# Antibody Fv edits against the ribonuclease VapC

The target is VapC from Alphaproteobacteria, a member of a ribonuclease family known from bacterial toxin–antitoxin systems. The binding site combines the end of a helix and the loop after it with a loop and strand near the C-terminus. All structures and binding effects described here are computed predictions, not measurements.

Target sequence: MTHILDTNIAIHLRDGDPLVTSKATALEGPVLLSIISRVELEGGVYRESSEAGGRRARLDAMLRALPVLDFDREAADAYRTIIETAGYSRRKILDRMIAAQALVHRAALVTRNAADFQDIPGLILVEW

Starting Fv: VH: DVQLQESGPSLVKPSQTLSLTCSVTGDSITDNSWSWIRKFPGNRLEYMGFVNKSGKSYYNPSLKSRISITRDTSKNQYYLDLNSVTTEDTATYYCANISGGYWGQGTLVTVSA VL: DIVLTQSPATLSVTPGNSVSLSCRASQSIELNLHWYQQKSHESPRLLIKYASQSESGIPSRFSGSGSGTDFTLSINSVETEDFGMYFCQQYYTWYLTFGGGTKLEIK

Here is the predicted structure of the unmutated complex.
Amino acid sequence: MTHILDTNIAIHLRDGDPLVTSKATALEGPVLLSIISRVELEGGVYRESSEAGGRRARLDAMLRALPVLDFDREAADAYRTIIETAGYSRRKILDRMIAAQALVHRAALVTRNAADFQDIPGLILVEW
Amino acid sequence: DVQLQESGPSLVKPSQTLSLTCSVTGDSITDNSWSWIRKFPGNRLEYMGFVNKSGKSYYNPSLKSRISITRDTSKNQYYLDLNSVTTEDTATYYCANISGGYWGQGTLVTVSA
Amino acid sequence: DIVLTQSPATLSVTPGNSVSLSCRASQSIELNLHWYQQKSHESPRLLIKYASQSESGIPSRFSGSGSGTDFTLSINSVETEDFGMYFCQQYYTWYLTFGGGTKLEIK
């Protein structure tokens, strides 16, 4: 089964969190990174200048290891369906864009906070 | 912990409206979707509908002409109204957040003359 | 409507034996099938989500399997506390449905 990481999981994986790394290694099938998560990770590289070099190197290593999934028209259509049923939430736009990608690609969404996604029908969640 | 508690009458006459309240503690009702489910004699479960985070409601097509699910965010409560009840509406009624696995204790409503 | 058909309707078992409960969907629901237990005078309790993922605090003797249209809940070495109703439930679309239930009773 294909898995897609939410941004929080991706951050912990970039930073070498041993529990997250162990669980990610144990997943069967492809593991993908959302373009939405990559954009957020790119911004995080430069948030504090003293850590930019280390974060750059770790992000580059992650991008070499994980295919990045683009956000296309089908994902946008799936996002519309999510907000029609679950209701609009400004705070959840980015997370729901990732969930939309998971729906289109029939991937399980890996998250530490399943409650944020449990109102999306058809979405398969893996809670770490 | 999220807790849900049903309240309302235990006896309703045929042709009347069944009205129930669900009180939610431990979460804001604007942060989730909240459902009504009923269990008939003989243990069959029926999903009745839900109200989503924006307050829009969705109903089981078999009940669509008779059901209303609404909420009051200031009281952290949501409601079931089922119109024109018959004895076939006798059931134990549950409020729930199904995706989160939270259910109320249930309230038996008997529809009888 | 996605119809979930549970079989058998009633399953009599001696404690210590193992059982399997079936749920069949009228169309593919991928892994979007969940299992509930309901004992007399209690609320339904979520056991298994997404066909095979055990809910926190659920005894390891409960396990789920299947995908698409055919799903199984297995209970290894049934205990006296396990008797009651078991329901499958789908959330593949916003309009979720339940199976008719399987009653697990003492033989």
């Amino acid at each position: 089964m294909t898995h897609i990481l939410d941004t929080n999981i991706a951050i912990h994986l970039r930073d070498g969190d041993p529990l997250v790394t162990s669980k990610a290694t144990a997943l069967e099938g492809p593991v993908l990174l959302s373009i939405i998560s990559r954009v957020e990770l790119e911004g995080g590289v430069y948030r504090e200048s003293s850590e930019a070099g280390g974060r750059r190197a770790r992000l580059d290593a992650m991008l070499r290891a994980l295919p990045v999934l683009d956000f296309d028209r089908e994902a946008a259509d799936a996002y519309r369906t999510i907000i029609e049923t679950a209701g609009y939430s400004r705070r959840k736009i980015l997370d729901r864009m990732i969930a939309a990608q998971a729906l289109v690609h029939r991937a399980a969404l890996v998250t530490r906070n399943a409650a944020d996604f449990q109102d999306i029908p058809g979405l398969i969640l893996v809670e770490w | 912990d999220v807790q849900l508690q049903e309240s309302g009458p235990s006896l309703v006459k045929p042709s009347q409206t069944l009205s129930l309240t669900c009180s939610v503690t431990g979460d804001s009702i604007t942060d989730n979707s909240w459902s009504w489910i009923r269990k008939f004699p003989g243990n069959r479960l029926e999903y009745m509908g839900f109200v989503n985070k924006s307050g829009k409601s969705y109903y089981n097509p078999s009940l669509k002409s008779r059901i209303s699910i609404t909420r009051d965010t200031s009281k952290n409560q949501y409601y079931l109204d089922l119109n024109s009840v018959t004895t076939e509406d006798t059931a134990t009624y549950y409020c729930a957040n199904i995706s989160g696995g939270y259910w109320g204790q249930g309230t038996l409503v008997t529809v009888s003359a | 409507d996605i119809v979930l058909t549970q079989s058998p309707a009633t399953l009599s078992v001696t404690p210590g034996n193992s059982v399997s409960l079936s749920c069949r969907a009228s169309q593919s629901i991928e892994l979007n099938l969940h299992w509930y237990q309901q004992k007399s005078h209690e609320s339904p309790r979520l056991l298994i989500k997404y066909a095979s993922q055990s809910e926190s605090g659920i005894p390891s003797r409960f396990s789920g399997s299947g995908s698409g249209t055919d799903f199984t809940l297995s209970i290894n070495s049934v205990e006296t506390e396990d008797f009651g109703m078991y329901f499958c439930q789908q959330y593949y679309t916003w309009y979720l449905t339940f199976g008719g239930g399987t009653k697990l009773e003492i033989k």

HC and LC denote the binder's heavy and light chains, each numbered sequentially rather than by an antibody scheme. Each mutant is compared with the parent sequence, meaning the best design up to that point.

## HC glycine 101 to glutamine

For this binder, HC glycine 101 to glutamine is predicted to help binding. The glycine, in CDR-H3, has no steady target contact, whereas the glutamine just reaches target Gln118. Nearby, HC Ile98 settles against target Asp119, HC Ser99 moves its hydrogen bond from the backbone of Gln118 to the side chain, and LC Tyr91 bonds to that backbone. The benefit may come from this local adjustment more than from the glutamine's own contact. This mutant becomes the parent sequence.

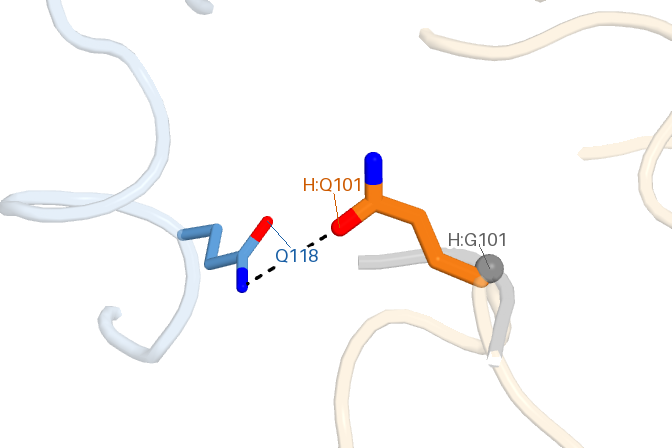
HC glycine 101 to glutamine beside target Gln118, with the old residue in gray, the new in orange and the target in blue. Here and below, any dashes link polar atoms that lie close in one sampled model; the description keeps to bonds found in a majority of the models.

## HC tyrosine 58 to asparagine, HC isoleucine 98 to threonine, LC tyrosine 50 to valine

The predicted effect of these edits on binding is strongly negative, and the mutant cannot be placed reliably on the target. In the parent sequence, HC Tyr58 hydrogen-bonds to the backbone of target Glu84 and rests on Thr85, and HC Ile98 meets target Asp119. LC Tyr50 bonds to the backbone of target Leu123 and covers Ile124 and Leu125. Every replacement is smaller, suggesting lost reach and packing, but no single edit can be blamed.

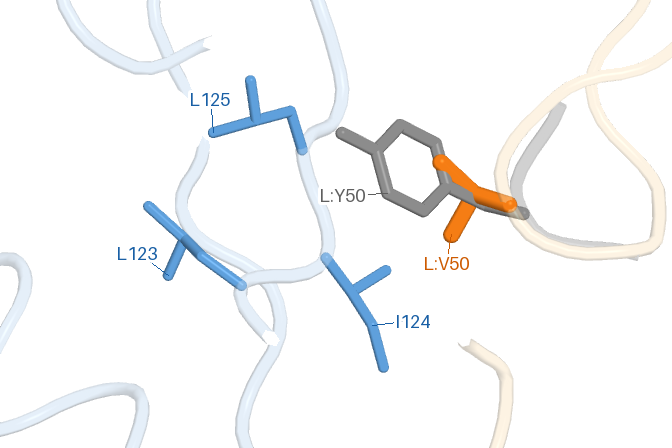
LC tyrosine 50 to valine, laid onto the parent pose, with target Leu123, Ile124 and Leu125.

## HC lysine 53 to tyrosine

Change: HC lysine 53 to tyrosine. Predicted hold on the target: neither tighter nor looser. The CDR-H2 lysine makes a backbone hydrogen bond with target Ala86 and a salt bridge with Asp119, but sits near the like charges of Lys92 and Arg96. Tyrosine instead lies against Lys92 and Asp119 and hydrogen-bonds to Arg96, while HC Ile98 loses its Asp119 contact. Relief from repulsion plausibly offsets the losses. The parent sequence keeps lysine.

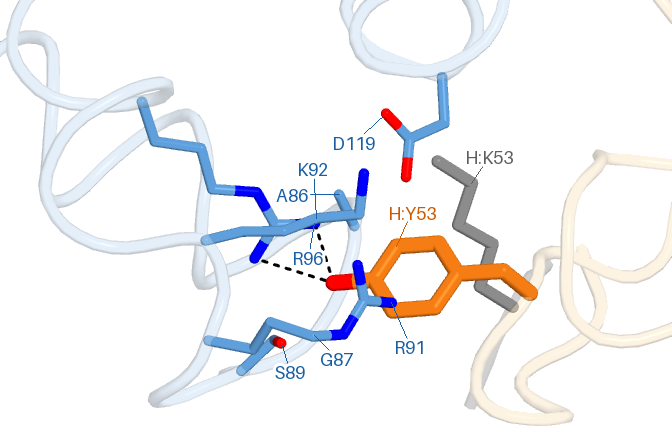
HC lysine 53 to tyrosine, with the old binder laid onto the new pose, among target Ala86, Lys92, Arg96 and Asp119.

## HC glutamine 101 to asparagine

When introduced into this binder, HC glutamine 101 to asparagine has little predicted effect on binding. Both amides only graze target Gln118. HC Ser99 loses its hydrogen bond to Gln118 at no clear cost, so that bond alone probably does not explain the earlier gain. Glutamine stays.

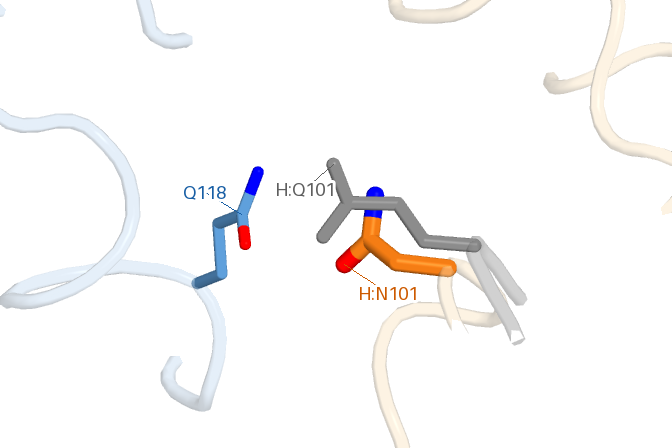
HC glutamine 101 to asparagine beside target Gln118.

## HC serine 33 to phenylalanine

The binder with HC serine 33 to phenylalanine is a much weaker predicted hit than the parent sequence, with no dependable binding mode. The CDR-H1 serine lightly contacts target Ala86 and Asp119, between two segments of the site. A phenyl ring probably needs more room than this gap offers.

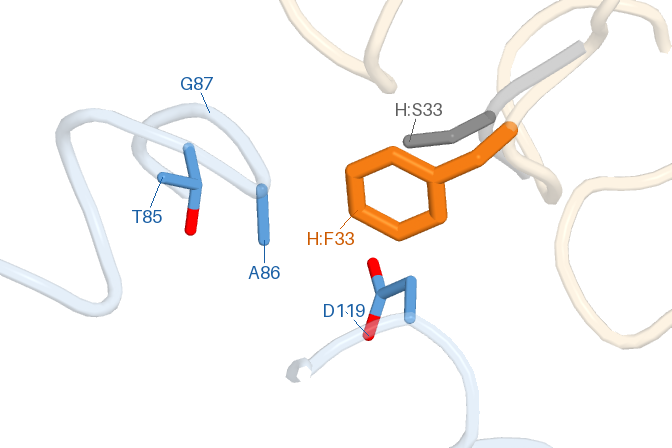
HC serine 33 to phenylalanine, laid onto the parent pose, near target Ala86 and Asp119.

## HC asparagine 52 to glutamine

For this binder, HC asparagine 52 to glutamine is predicted to hinder binding severely. The CDR-H2 asparagine hydrogen-bonds to the backbone of target Thr85 and nestles against Thr85 and Ala86 at the helix end. The mutant has no well-defined complex. Since glutamine keeps the amide but adds a methylene, exact geometry appears to matter here.

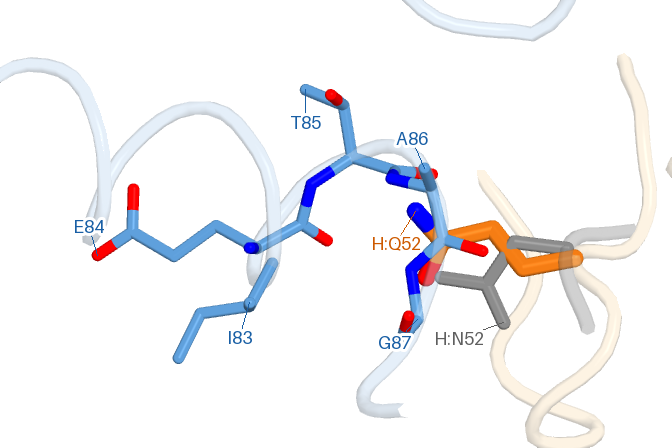
HC asparagine 52 to glutamine, laid onto the parent pose, beside target Glu84, Thr85 and Ala86.

## HC asparagine 52 to threonine, HC lysine 53 to tyrosine, HC isoleucine 98 to phenylalanine

The computed effect of this combination on binding is strongly negative, leaving the binder's placement uncertain. The edits alter the HC Asn52 contact with target Thr85 and Ala86, and both HC Lys53 and HC Ile98 beside target Asp119. Tyrosine 53 is neutral alone, so suspicion falls on the other edits or their combination. Threonine may be unable to reproduce the asparagine's hydrogen bond, but this mutant does not isolate it.

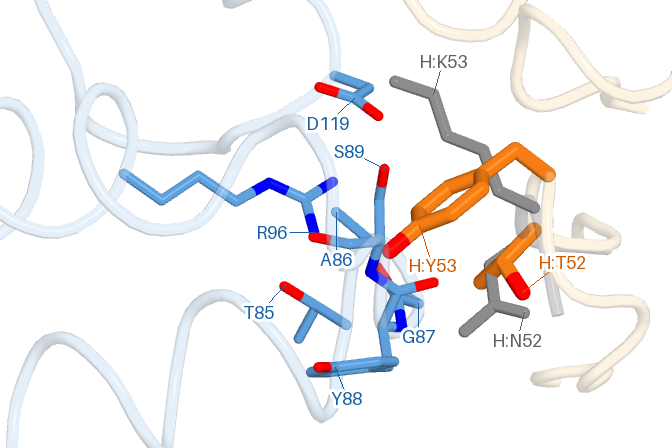
HC lysine 53 to tyrosine and HC asparagine 52 to threonine, laid onto the parent pose, near target Thr85, Ala86, Arg96 and Asp119.

## LC tyrosine 91 to glutamate

Change: LC tyrosine 91 to glutamate. Predicted hold on the target: far looser, with no trustworthy pose. The CDR-L3 tyrosine lies across target Ile120 and Pro121, hydrogen-bonds to the backbone of Gln118, and pairs its own backbone with Gly122. Glutamate removes the ring and brings negative charge toward backbone carbonyls and target Asp119, a likely mismatch.

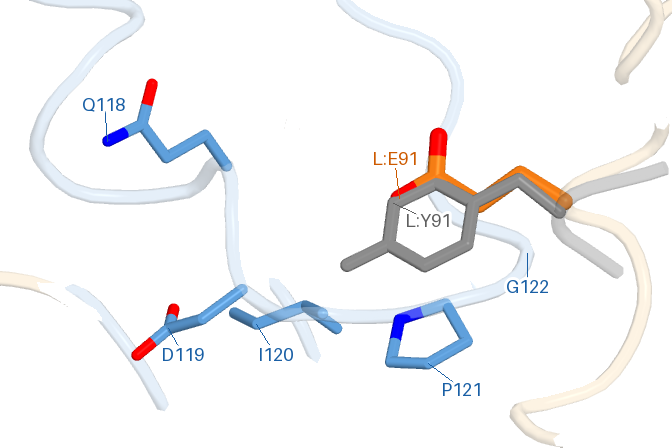
LC tyrosine 91 to glutamate against the target loop from Gln118 to Gly122.

## HC phenylalanine 50 to glutamine

When introduced into this binder, HC phenylalanine 50 to glutamine greatly impairs predicted binding, and no reliable complex emerges. The phenylalanine only brushes target Thr85, so its target contact does not explain the loss. The ring may instead support the surrounding binder loops.

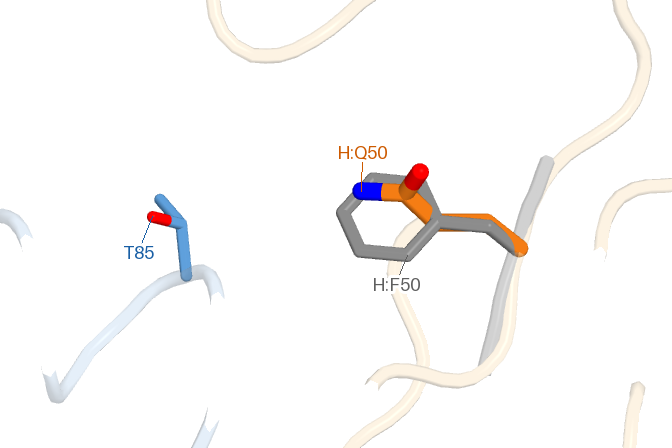
HC phenylalanine 50 to glutamine, laid onto the parent pose, beside target Thr85.

## LC tryptophan 94 to glycine

The binder with LC tryptophan 94 to glycine is predicted to be a comparable hit to the parent sequence. The CDR-L3 tryptophan skims target Thr85 and Pro121, and glycine has no steady contact. Despite its size, the indole seems to contribute little in this background. The parent sequence keeps it.

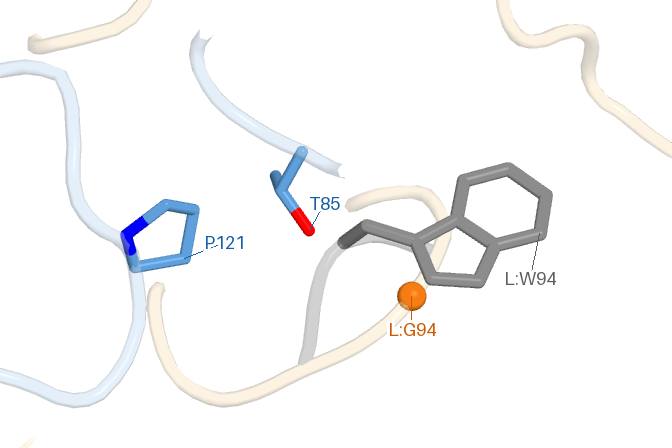
LC tryptophan 94 to glycine near target Thr85 and Pro121.

## HC serine 99 to lysine

For this binder, HC serine 99 to lysine is expected to hinder binding greatly. The serine sits tightly against target Gln118 and hydrogen-bonds to it, while the mutant has no convincing pose. That bond already appears dispensable, so crowding or burial of the long, charged side chain is the likelier cause.

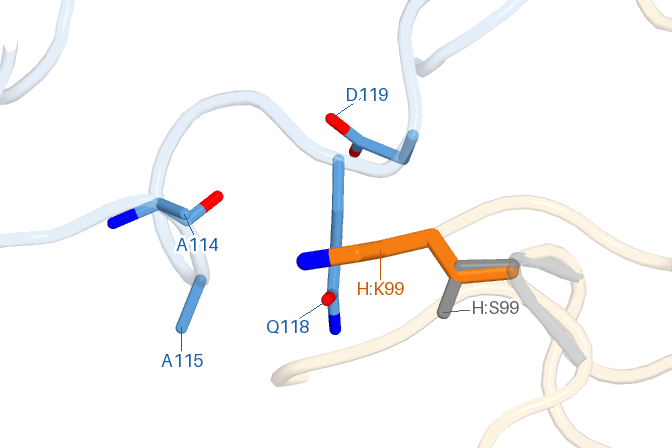
HC serine 99 to lysine, laid onto the parent pose, near target Ala114, Ala115, Gln118 and Asp119.

## LC glutamate 30 to glycine, LC tyrosine 91 to glutamate, LC tyrosine 92 to phenylalanine

The predicted effect of these edits on binding is strongly negative, with the complex poorly defined. LC Glu30 forms a salt bridge with target Arg106 that glycine cannot make, and LC Tyr92 has only slight contact with target Pro121 and Gly122. The edit at LC Tyr91 causes a large loss by itself, so this mutant reveals little about the other two.

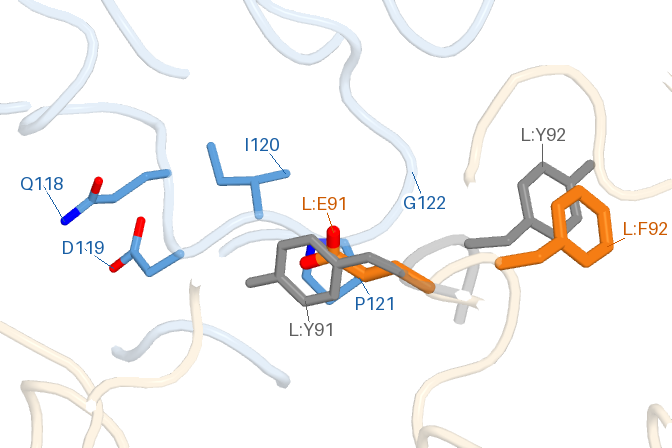
LC tyrosine 91 to glutamate and LC tyrosine 92 to phenylalanine, laid onto the parent pose, along target Gln118 to Gly122.

## HC serine 99 to lysine, LC tyrosine 50 to aspartate, LC glutamine 53 to glutamate

Change: lysine at HC 99, aspartate at LC 50 and glutamate at LC 53. Predicted hold on the target: far looser, without a dependable pose. In CDR-L2, LC Tyr50 and LC Gln53 hydrogen-bond to the backbone of target Leu123 and Leu125, respectively. Carboxylates would seem ill suited to this hydrophobic stretch, but the lysine beside target Gln118 could account for the result alone.

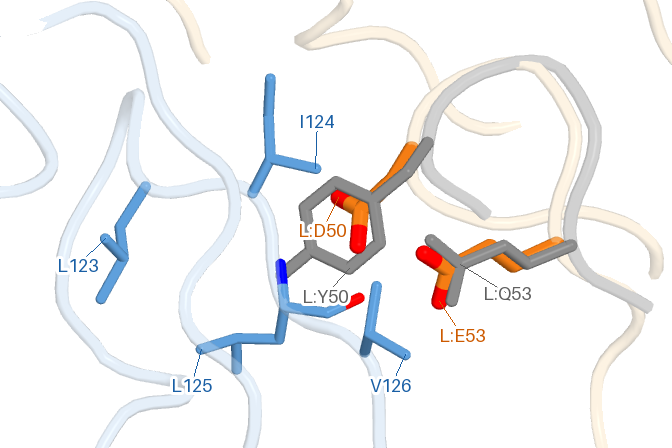
LC tyrosine 50 to aspartate and LC glutamine 53 to glutamate, laid onto the parent pose, along target Leu123 to Val126.

## HC tyrosine 58 to methionine, LC asparagine 32 to methionine, LC tyrosine 92 to phenylalanine

When introduced together, these edits impair predicted binding. HC Met58 only grazes target Glu84 and Thr85, giving up the tyrosine's hydrogen bond and close packing. LC Met32 extends the asparagine's contact with target Gly122 to Leu123 and Ile124, and LC Phe92 stays marginal to target Pro121 and Gly122. The loss at HC 58 may outweigh the added packing, though the edits are not separated.

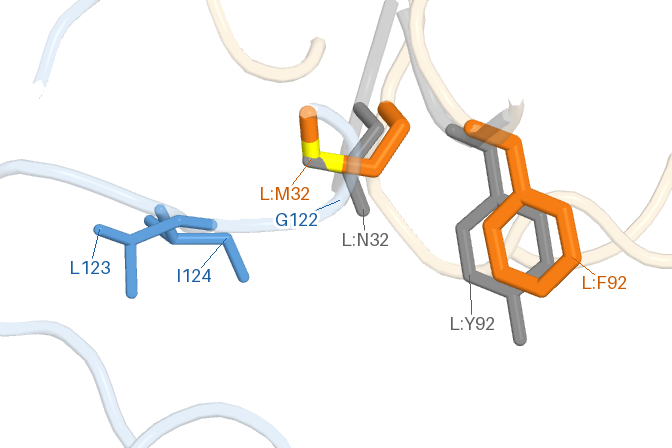
LC asparagine 32 to methionine and LC tyrosine 92 to phenylalanine near target Gly122, Leu123 and Ile124.

## HC asparagine 97 to leucine

The binder with HC asparagine 97 to leucine is a stronger predicted hit than the parent sequence. Either residue makes only glancing contact with target Gln118, so the contacts do not explain the gain. Leucine may pack better at the base of CDR-H3. This mutant becomes the parent sequence.

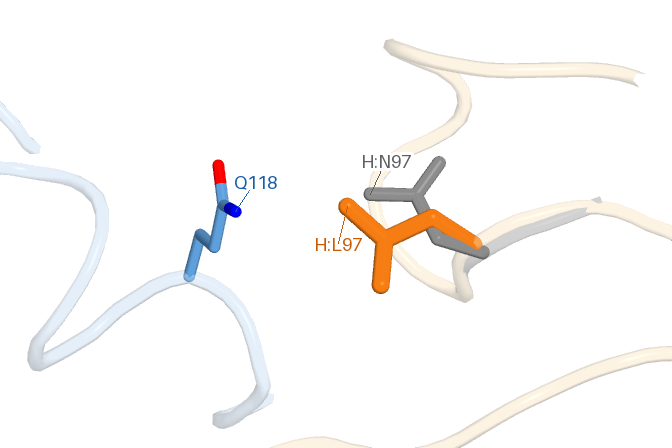
HC asparagine 97 to leucine near target Gln118.

## HC lysine 53 to serine, HC serine 54 to asparagine, HC isoleucine 98 to phenylalanine

For this binder, these edits together are predicted to help binding. HC Ser53 keeps the backbone pairing with target Ala86, adds a side-chain hydrogen bond to that backbone, and removes the positive charge near target Lys92 and Arg96. HC Asn54 lies against target Gly87 and bonds to the backbone of Tyr88, both of which serine only grazes. HC Phe98 extends the contact with target Asp119 to Pro121.

Elsewhere, HC Gln101 gains a hydrogen bond to target Gln118, HC Phe50 closes on Thr85, and LC Trp94 meets Ala86. HC Asn52 loses a bond to the backbone of target Glu84, and LC Tyr91 loses contact with Ile120. No edit can be credited alone, but all are carried forward. Phenylalanine fits at HC 98 here, which makes threonine 52 a likelier culprit in the earlier combination.

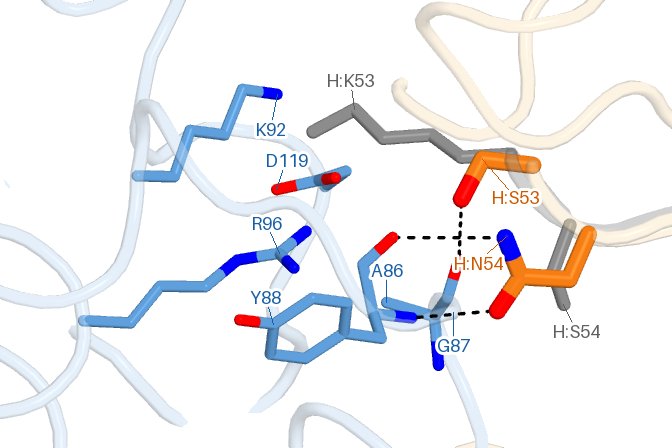
HC lysine 53 to serine and HC serine 54 to asparagine near target Ala86, Gly87, Tyr88, Lys92 and Arg96.

## The resulting design

The best design carries HC Ser53, Asn54, Leu97, Phe98 and Gln101, with the LC unchanged. It is predicted to bind far better than the starting Fv, and its interface is modelled with confidence.

Final Fv: VH: DVQLQESGPSLVKPSQTLSLTCSVTGDSITDNSWSWIRKFPGNRLEYMGFVNSNGKSYYNPSLKSRISITRDTSKNQYYLDLNSVTTEDTATYYCALFSGQYWGQGTLVTVSA VL: DIVLTQSPATLSVTPGNSVSLSCRASQSIELNLHWYQQKSHESPRLLIKYASQSESGIPSRFSGSGSGTDFTLSINSVETEDFGMYFCQQYYTWYLTFGGGTKLEIK

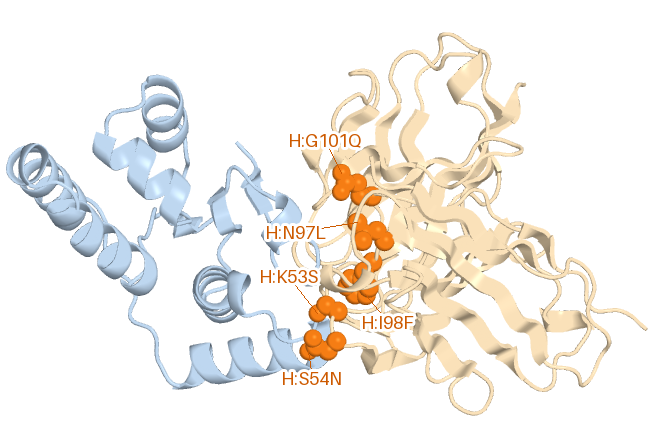
The whole final complex, with the target in pale blue, the binder in pale orange and the side chains that differ from the start as orange spheres.

## What this target wants from a binder

Along target Glu84 to Tyr88, the predictions favor neutral side chains that hydrogen-bond to exposed backbone. HC Asn52 appears to need its exact length, with Ser53, Asn54 and Tyr58 around it and the ring of Phe50 in support.

At target Gln118 to Gly122, they favor aromatic rings at LC 91 and, less certainly, HC 98, a small residue at HC 99, an amide at HC 101 and leucine at HC 97. LC Tyr50 and Gln53 hold target Leu123 to Leu125, and LC Glu30 pairs with target Arg106, although none of these is tested alone.

The predictions argue against bulk at HC 33, a longer amide at HC 52, a polar replacement at HC 50, lysine at HC 99 and glutamate at LC 91. Overall, they favor close-fitting, mostly uncharged side chains that satisfy the target's backbone and cover its hydrophobic residues.